Reading the interface between a minibinder and a halobacterial transcription regulator

A tyrosine stands out from one helix of the target, a transcription regulator from Halobacteria, offering a broad ring to lean against and a hydroxyl for hydrogen bonding. The rest of the site includes several lysines and arginines, along with strands joined by a loop. Structures and outcomes alike are computed, so every statement about binding describes a predicted interface that no experiment has tested.

The target sequence is: MTTQPTDADTEEKTDAEQKNSDLCNVVGAVEEIGTEWKLITLHNLRDGEKRFNELKRATGASSYTLSRVLDDLEAEGFVDNRKELESPVASYYTLTEKGAGLCPVFEALDDWGANWLE

The starting binder, 93 residues long, is: SLEQNNVVKEAVKVYKKMSDKSLKKLYDILEELDEDLAEVFIKVVKHVDKEPVDKDEIKDLKQLARKLKKVEVKDPAIKKFKKTFSQLILIPN

The predicted pose of the binder on its target:
Amino acid sequence: MTTQPTDADTEEKTDAEQKNSDLCNVVGAVEEIGTEWKLITLHNLRDGEKRFNELKRATGASSYTLSRVLDDLEAEGFVDNRKELESPVASYYTLTEKGAGLCPVFEALDDWGANWLE
Amino acid sequence: SLEQNNVVKEAVKVYKKMSDKSLKKLYDILEELDEDLAEVFIKVVKHVDKEPVDKDEIKDLKQLARKLKKVEVKDPAIKKFKKTFSQLILIPN
């Protein structure tokens, strides 16, 4: 009955982790961000904020698809948006701290893809 | 103004009742008319129930409404949206 203090970062448990004790964190991450359009959108924000139409061009998504993806990502806490008083008014999107935390994951996926995909 | 904001809210109510098929068509029409003005509409849909549409957004939406008014549409849901949204043109700033 001996416990040792740790200096390691401790993640706070989520309801999802408690409900799915047989699921690993990788499966949980895939469930949250694992659609093609979410991954493509988050990846395209890795190097800074973009306006909506820049994201549309960079991702190849339709405005319908991109609007819904950004709603989901915003609700899930991965992106913030702000508007700029341009003419016309423009919306800009950026990664939150949570969203930016995925950048090392995207780097790993890029590396893996370079080694294993055509 | 409050009157302008109410027209936008009514148009968004019509928008929210559309099927996904009709919404995809509406987005295509708006983007063909003006991609940057369509972006304003997309943003306003997200926030109109939470906060008033600001003065600059209203000006942009009026421009979009003027462009949309000239387009013949066959889809009944888009016709209803067009009719409601076009009322914004008639309200002075």

At the start, binder helix 2 surrounds that tyrosine, target Y64. Helix 3 runs past target R51, F52 and N53 toward the strands, and helix 4 meets the target loop from L85 to V89. Every mutation below is in the binder, and each candidate is built from and compared with the reference, the best design so far.

Per the model, L23->Q probably lowers affinity for the target. Binder L23, in helix 2, rests against target Y64, and with glutamine there the complex cannot be modelled reliably. A polar amide may be a poorer partner for the ring in this background, though that is only an inference.

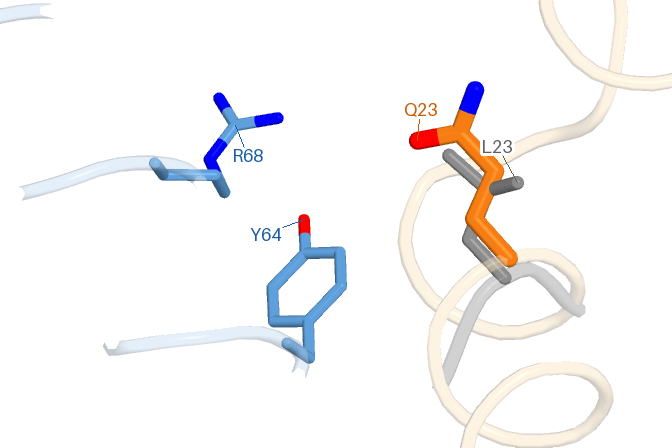
L23->Q is overlaid on the reference pose near target Y64 and R68, with the old side chain gray, the new one orange and target residues blue. In every panel, a dashed line is a polar contact in that particular model; the text goes by what most predictions agree on, which may be fewer bonds.

The likely effect of V40->T is that binding gets weaker. Binder V40, in helix 3, makes a hydrophobic contact with target V89. Threonine has nearly the same shape but trades a methyl for a hydroxyl, which suggests that this spot prefers a nonpolar surface. The candidate's placement is too uncertain to check this.

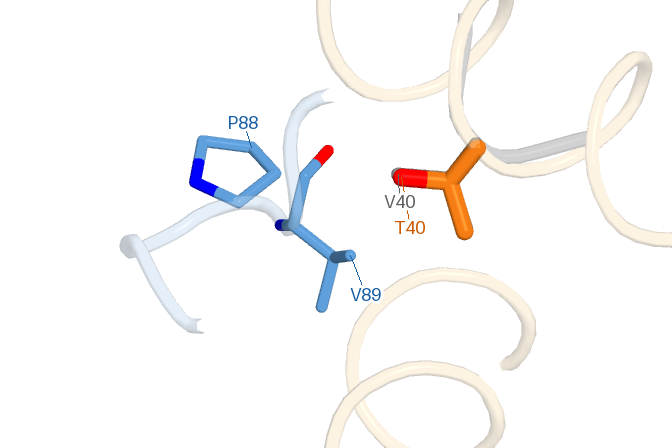
V40->T is overlaid on the reference pose beside target P88 and V89.

The next candidate carries D54->Q, and the computed verdict is destabilizing for binding. Binder D54 sits in a loop and forms a salt bridge with target K83. Glutamine gives up the charge, which may matter in the starting interface, but no dependable structure emerges to show what it does instead.

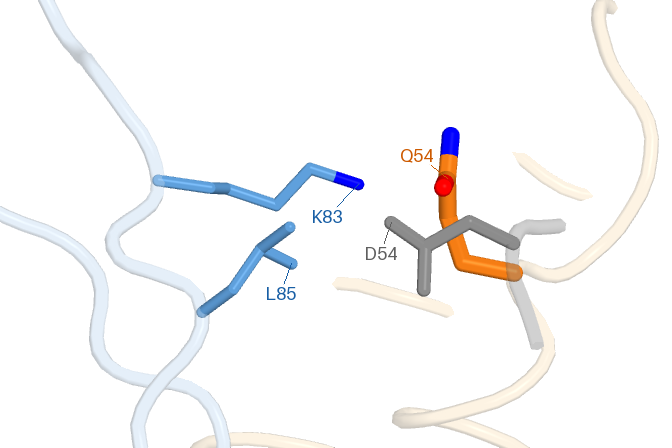
D54->Q is shown with target K83 and L85.

With D56->N, the predicted affinity of the binder for the target falls. Binder D56, in helix 4, lies against target L85, and the candidate has no clear bound arrangement. Asparagine is about the same size, so the old contact does not explain the result.

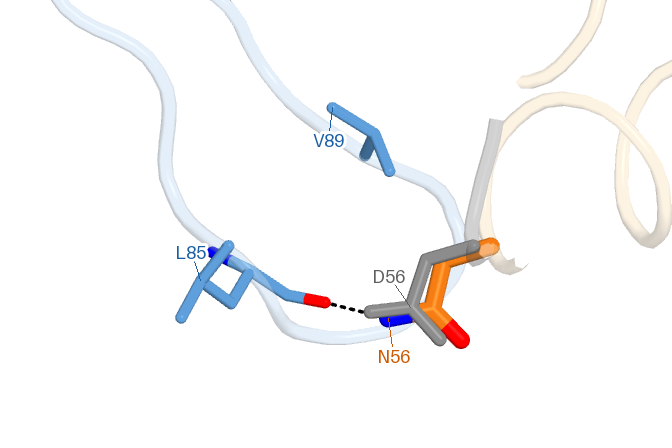
D56->N is shown with target L85 and V89.

D54->S likely makes the binder looser than the reference. Serine, like glutamine, cannot replace the loop's salt bridge to target K83, and again the docking is uncertain. Since a long and a short neutral residue both fall behind, the charge seems useful in this background.

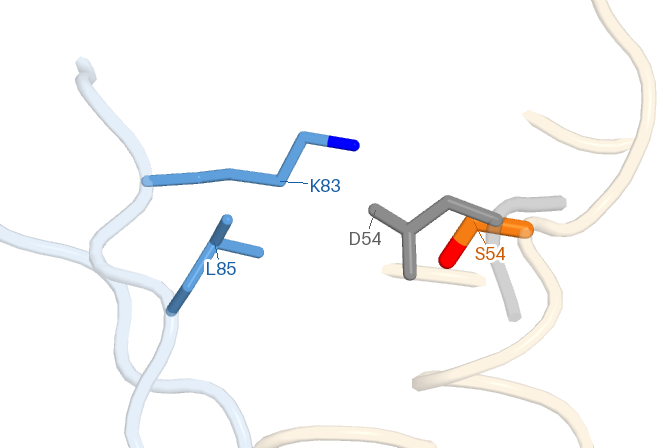
D54->S appears beside target K83 and L85.

According to the model, E31->R probably reduces affinity. Binder E31, in helix 2, pairs with target K56 and hydrogen-bonds to target S63. The arginine candidate cannot be placed with confidence, plausibly because it brings a long, positive side chain up to a lysine.

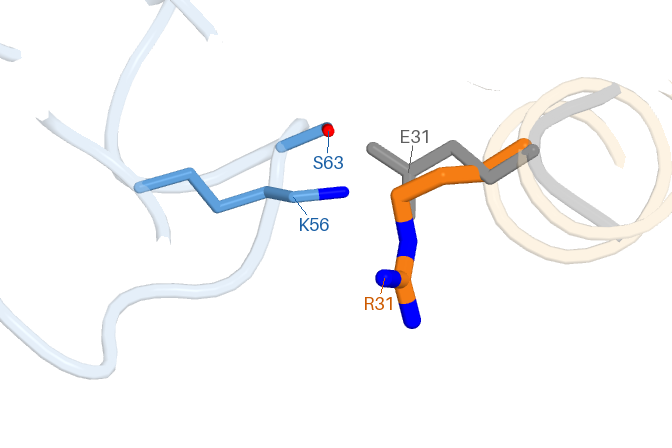
E31->R is laid onto the reference pose near target K56 and S63.

The expected effect of Y27->W is weaker binding. Binder Y27, also in helix 2, sits against target Y64. Tryptophan is still aromatic, but its larger ring system may not fit among the neighbors gathered there. Without a trustworthy pose, crowding remains a guess.

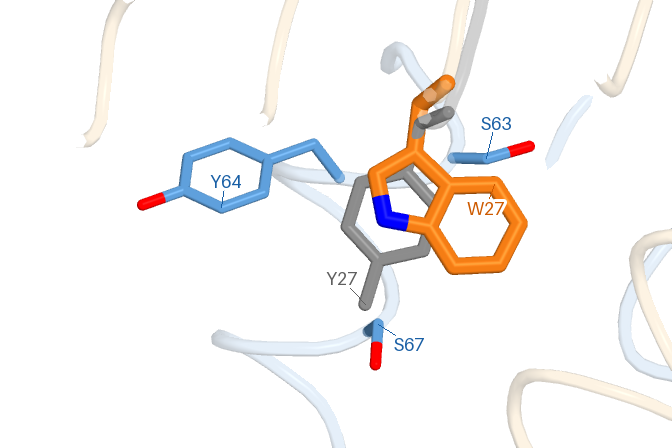
Y27->W is shown with target S63, Y64 and S67.

For K24->L, the predicted verdict is a less stable complex. Binder K24 is another helix 2 residue touching target Y64, and the leucine version yields no reliable placement. Lysine can lay its flexible carbon chain along a ring while keeping its charge in water, which branched leucine may be unable to imitate.

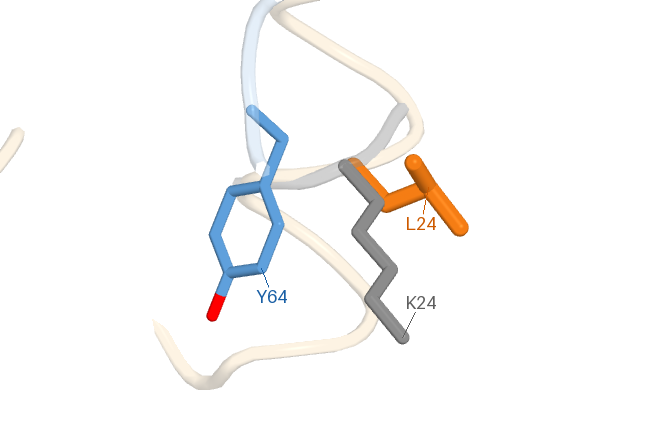
K24->L is overlaid on the reference pose next to target Y64.

With L23->Q/K43->S/D54->S, the modelled affinity rises. Binder Q23 rests on target Y64 as the leucine did. In helix 3, binder K43 had a hydrogen bond to target N81, whereas S43 bonds to target S91. Binder S54 gives up the bridge to target K83 and finds no lasting partner. Elsewhere, binder H47 and D60 gain hydrogen bonds to target K83 and S87 respectively, binder E39 settles against target N53, and binder L37 leaves target P88.

L23->Q and D54->S each fared worse alone, so their effects depend on context. Removing a lysine near target K83 may let helix 3 sit more comfortably, but K43->S is never tested alone and the credit belongs to the combination. All three mutations carry forward in the new reference.

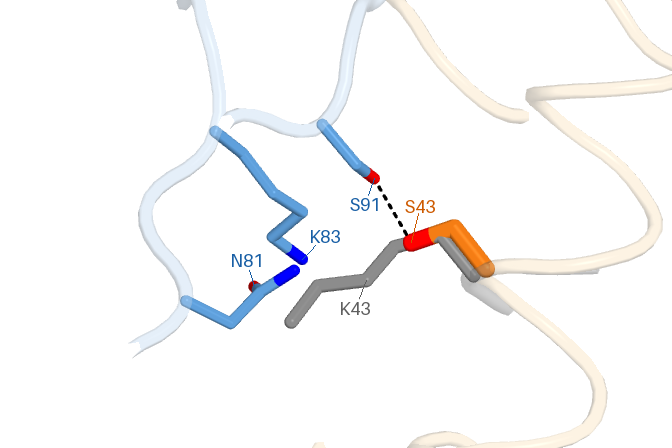
K43->S is shown with target N81, K83 and S91.

E39->L/E57->L/K59->Q likely makes the binder far looser than the reference. Binder E39, in helix 3, forms a salt bridge with target R51 and hydrogen bonds with target N53 and the backbone of target S91. In helix 4, binder E57 pairs with target K83 and touches target V89, while binder K59 only grazes target S87. No convincing complex is predicted. Losing the two carboxylates is a plausible cause, but this candidate cannot apportion the blame.

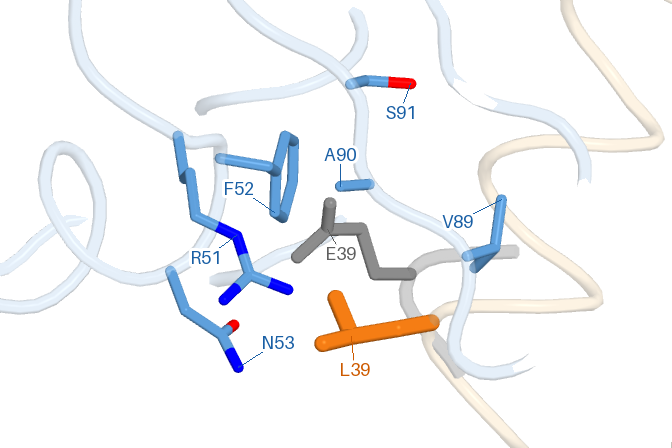
E39->L is shown among target R51, F52, N53, V89, A90 and S91.

Per the model, H47->L probably boosts affinity for the target. Binder H47, in helix 3, hydrogen-bonds to target K83, and leucine instead nestles against that residue. Much of a lysine is hydrocarbon, so covering it may be worth more than a hydrogen bond that water can also supply. L47 joins the reference.

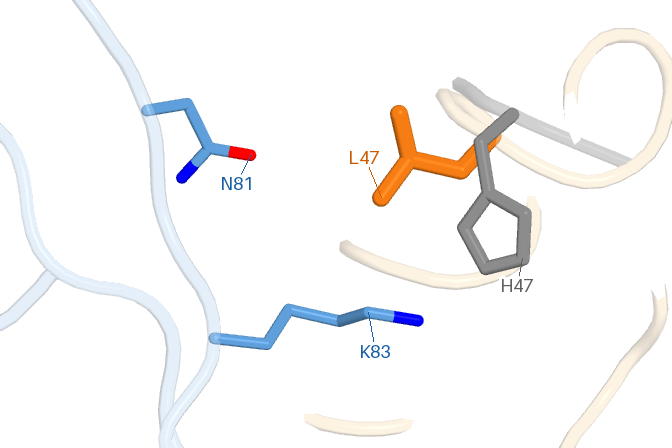
H47->L appears beside target N81 and K83.

The likely effect of D36->L is that binding gets much weaker. Binder D36, early in helix 3, forms a salt bridge with target R51 and touches target P88. The candidate's position on the target is unresolved, but the result suggests that extra hydrocarbon near the proline cannot make up for the lost charge pair.

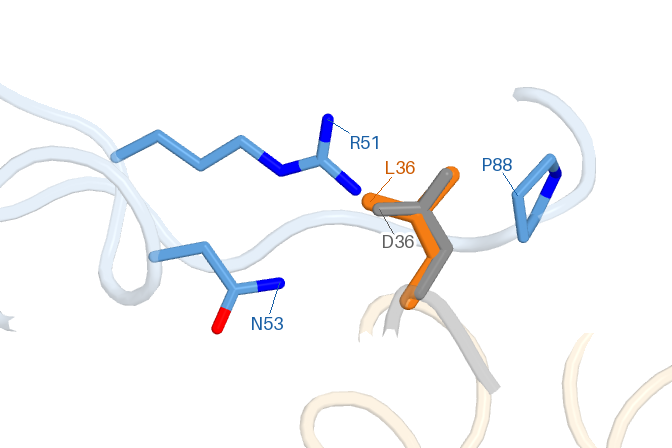
D36->L is laid onto the reference pose near target R51, N53 and P88.

The change K46->E is computed to be strongly destabilizing for binding. Binder K46, in helix 3, forms a salt bridge with target D71. Glutamate would put like charges together, which may be why no credible pose is found. Although much of the site is basic, this patch is acidic.

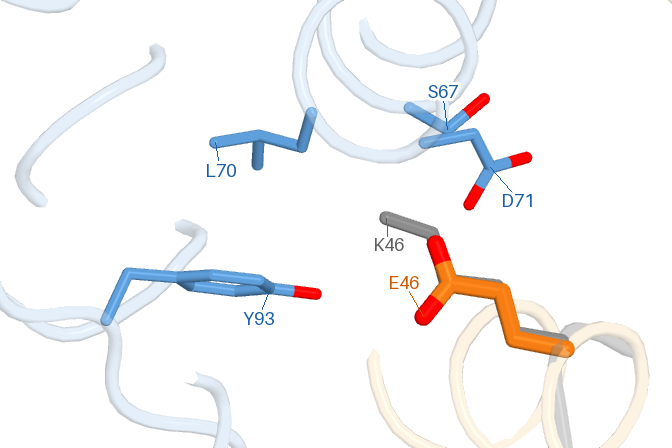
K46->E is overlaid on the reference pose with target S67, L70, D71 and Y93.

With E39->Q, the predicted affinity falls sharply. Binder E39 lies against target R51, F52 and N53, bridging to the arginine and hydrogen-bonding to target N53 and the S91 backbone. Glutamine keeps the length, yet the binder can no longer be docked with any certainty. The pocket appears to need the carboxylate itself, with its charge and its pair of accepting oxygens.

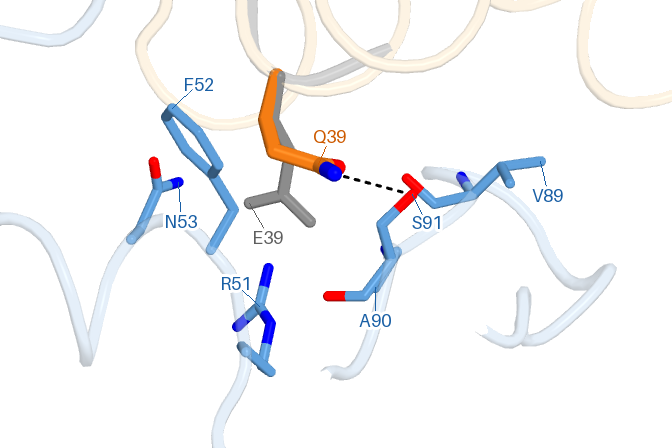
E39->Q is shown with target residues including R51, F52, N53 and S91.

E39->L on its own likely makes a much looser binder than the reference. Leucine still touches target F52 and N53 but makes none of the glutamate's polar bonds. The losses also spread: binder E35 gives up its backbone hydrogen bond to target N53 and its bridge to target K56, and binder E31 no longer lies against that lysine. E39 therefore seems to hold its neighbors in place, and this mutation alone could account for a large drop in the earlier triple.

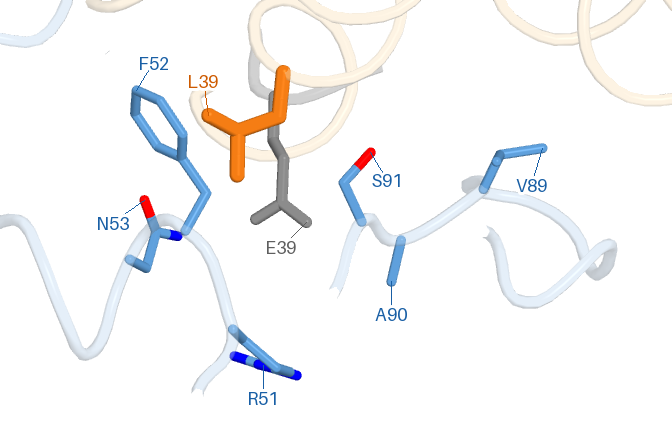
E39->L is shown with target residues including R51, F52, N53 and S91.

Applied to the current reference, D56->N probably raises affinity, according to the model. Here binder D56 only brushes target L85 and V89, whereas N56 hydrogen-bonds to the backbone of target L85 and contacts target S87. An amide can donate a hydrogen bond to a backbone carbonyl, which a carboxylate cannot. The same mutation was unfavorable in the starting design, so the intervening changes may have positioned helix 4 to use it. N56 is kept.

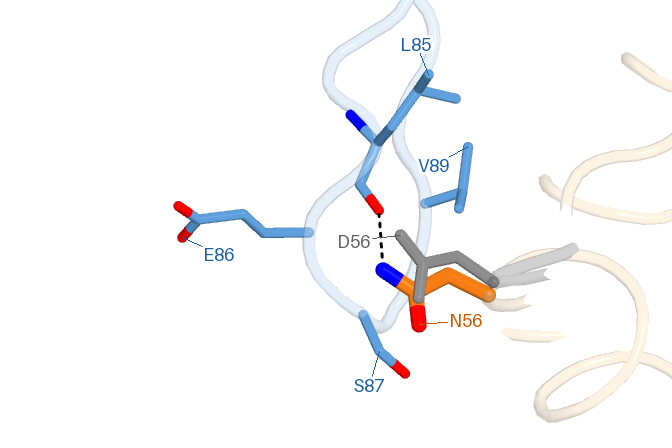
D56->N appears beside target L85, E86, S87 and V89.

The expected effect of E31->D is stronger binding. The shorter acid in helix 2 keeps the salt bridge to target K56 and the hydrogen bond to target S63, while giving up close packing against both. Binder E35 now lies against target K56 and binder K46 against target N81, although binder Q23 loses a hydrogen bond to target Y64. Aspartate may preserve the pairing while leaving room for helix 3 to settle. D31 is kept.

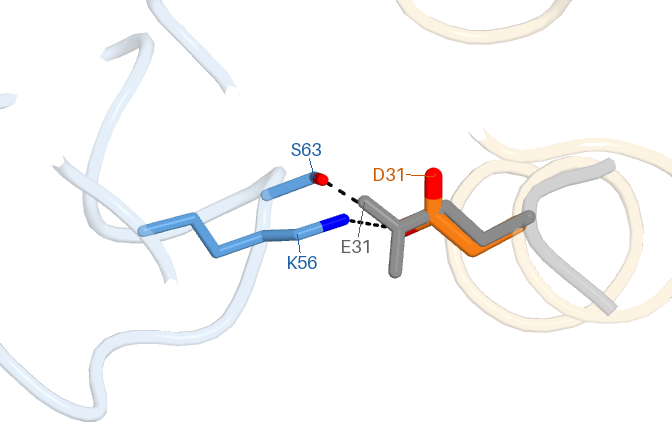
E31->D is shown with target K56 and S63.

This candidate is the best of the series. It carries L23->Q/E31->D/K43->S/H47->L/D54->S/D56->N, has a confidently modelled interface and is predicted to bind far better than the start.

Its sequence is: SLEQNNVVKEAVKVYKKMSDKSQKKLYDILDELDEDLAEVFISVVKLVDKEPVSKNEIKDLKQLARKLKKVEVKDPAIKKFKKTFSQLILIPN

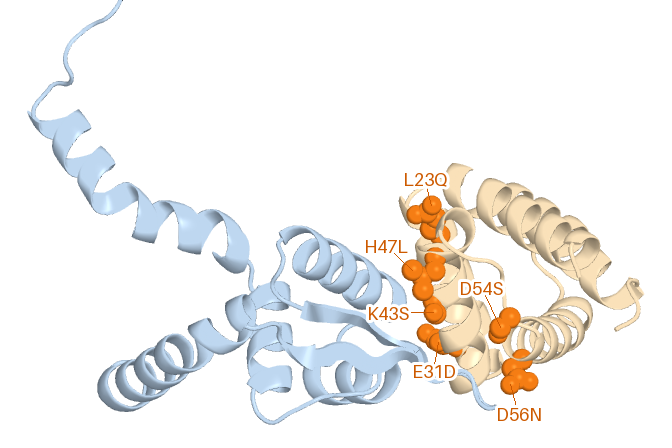
The whole final complex is shown with the target pale blue, the binder pale orange and the side chains that differ from the start as orange spheres.

The predictions favor a binder that meets the target's basic patch with acids. At its center is a glutamate at binder 39, engaging target R51, N53 and the S91 backbone. Around it, binder D36 pairs with target R51, binder E35 with target K56 and R57, and a short acid at binder 31 with target K56. Binder 46 is best left positive, facing target D71 and E74. Binder D20, Q23, K24 and Y27 enclose target Y64, while nonpolar V40 and I42 cover target V89 and F52.

Along the strands and loop, the favored design surrounds target K83 with a leucine at binder 47 and the acids E51 and E57, and manages without a charge at binder 54. A serine at binder 43 reaches target S91, and an asparagine at binder 56 reaches the backbone of target L85. The predictions disfavor removing the charge at binder 36 or 39, reversing it at 31 or 46, and, at least in the starting background, placing leucine at 24, tryptophan at 27 or threonine at 40. Binder positions 23, 54 and 56 are best judged together with the rest of the interface, since a mutation that is unfavorable in one background can belong to a better design in another.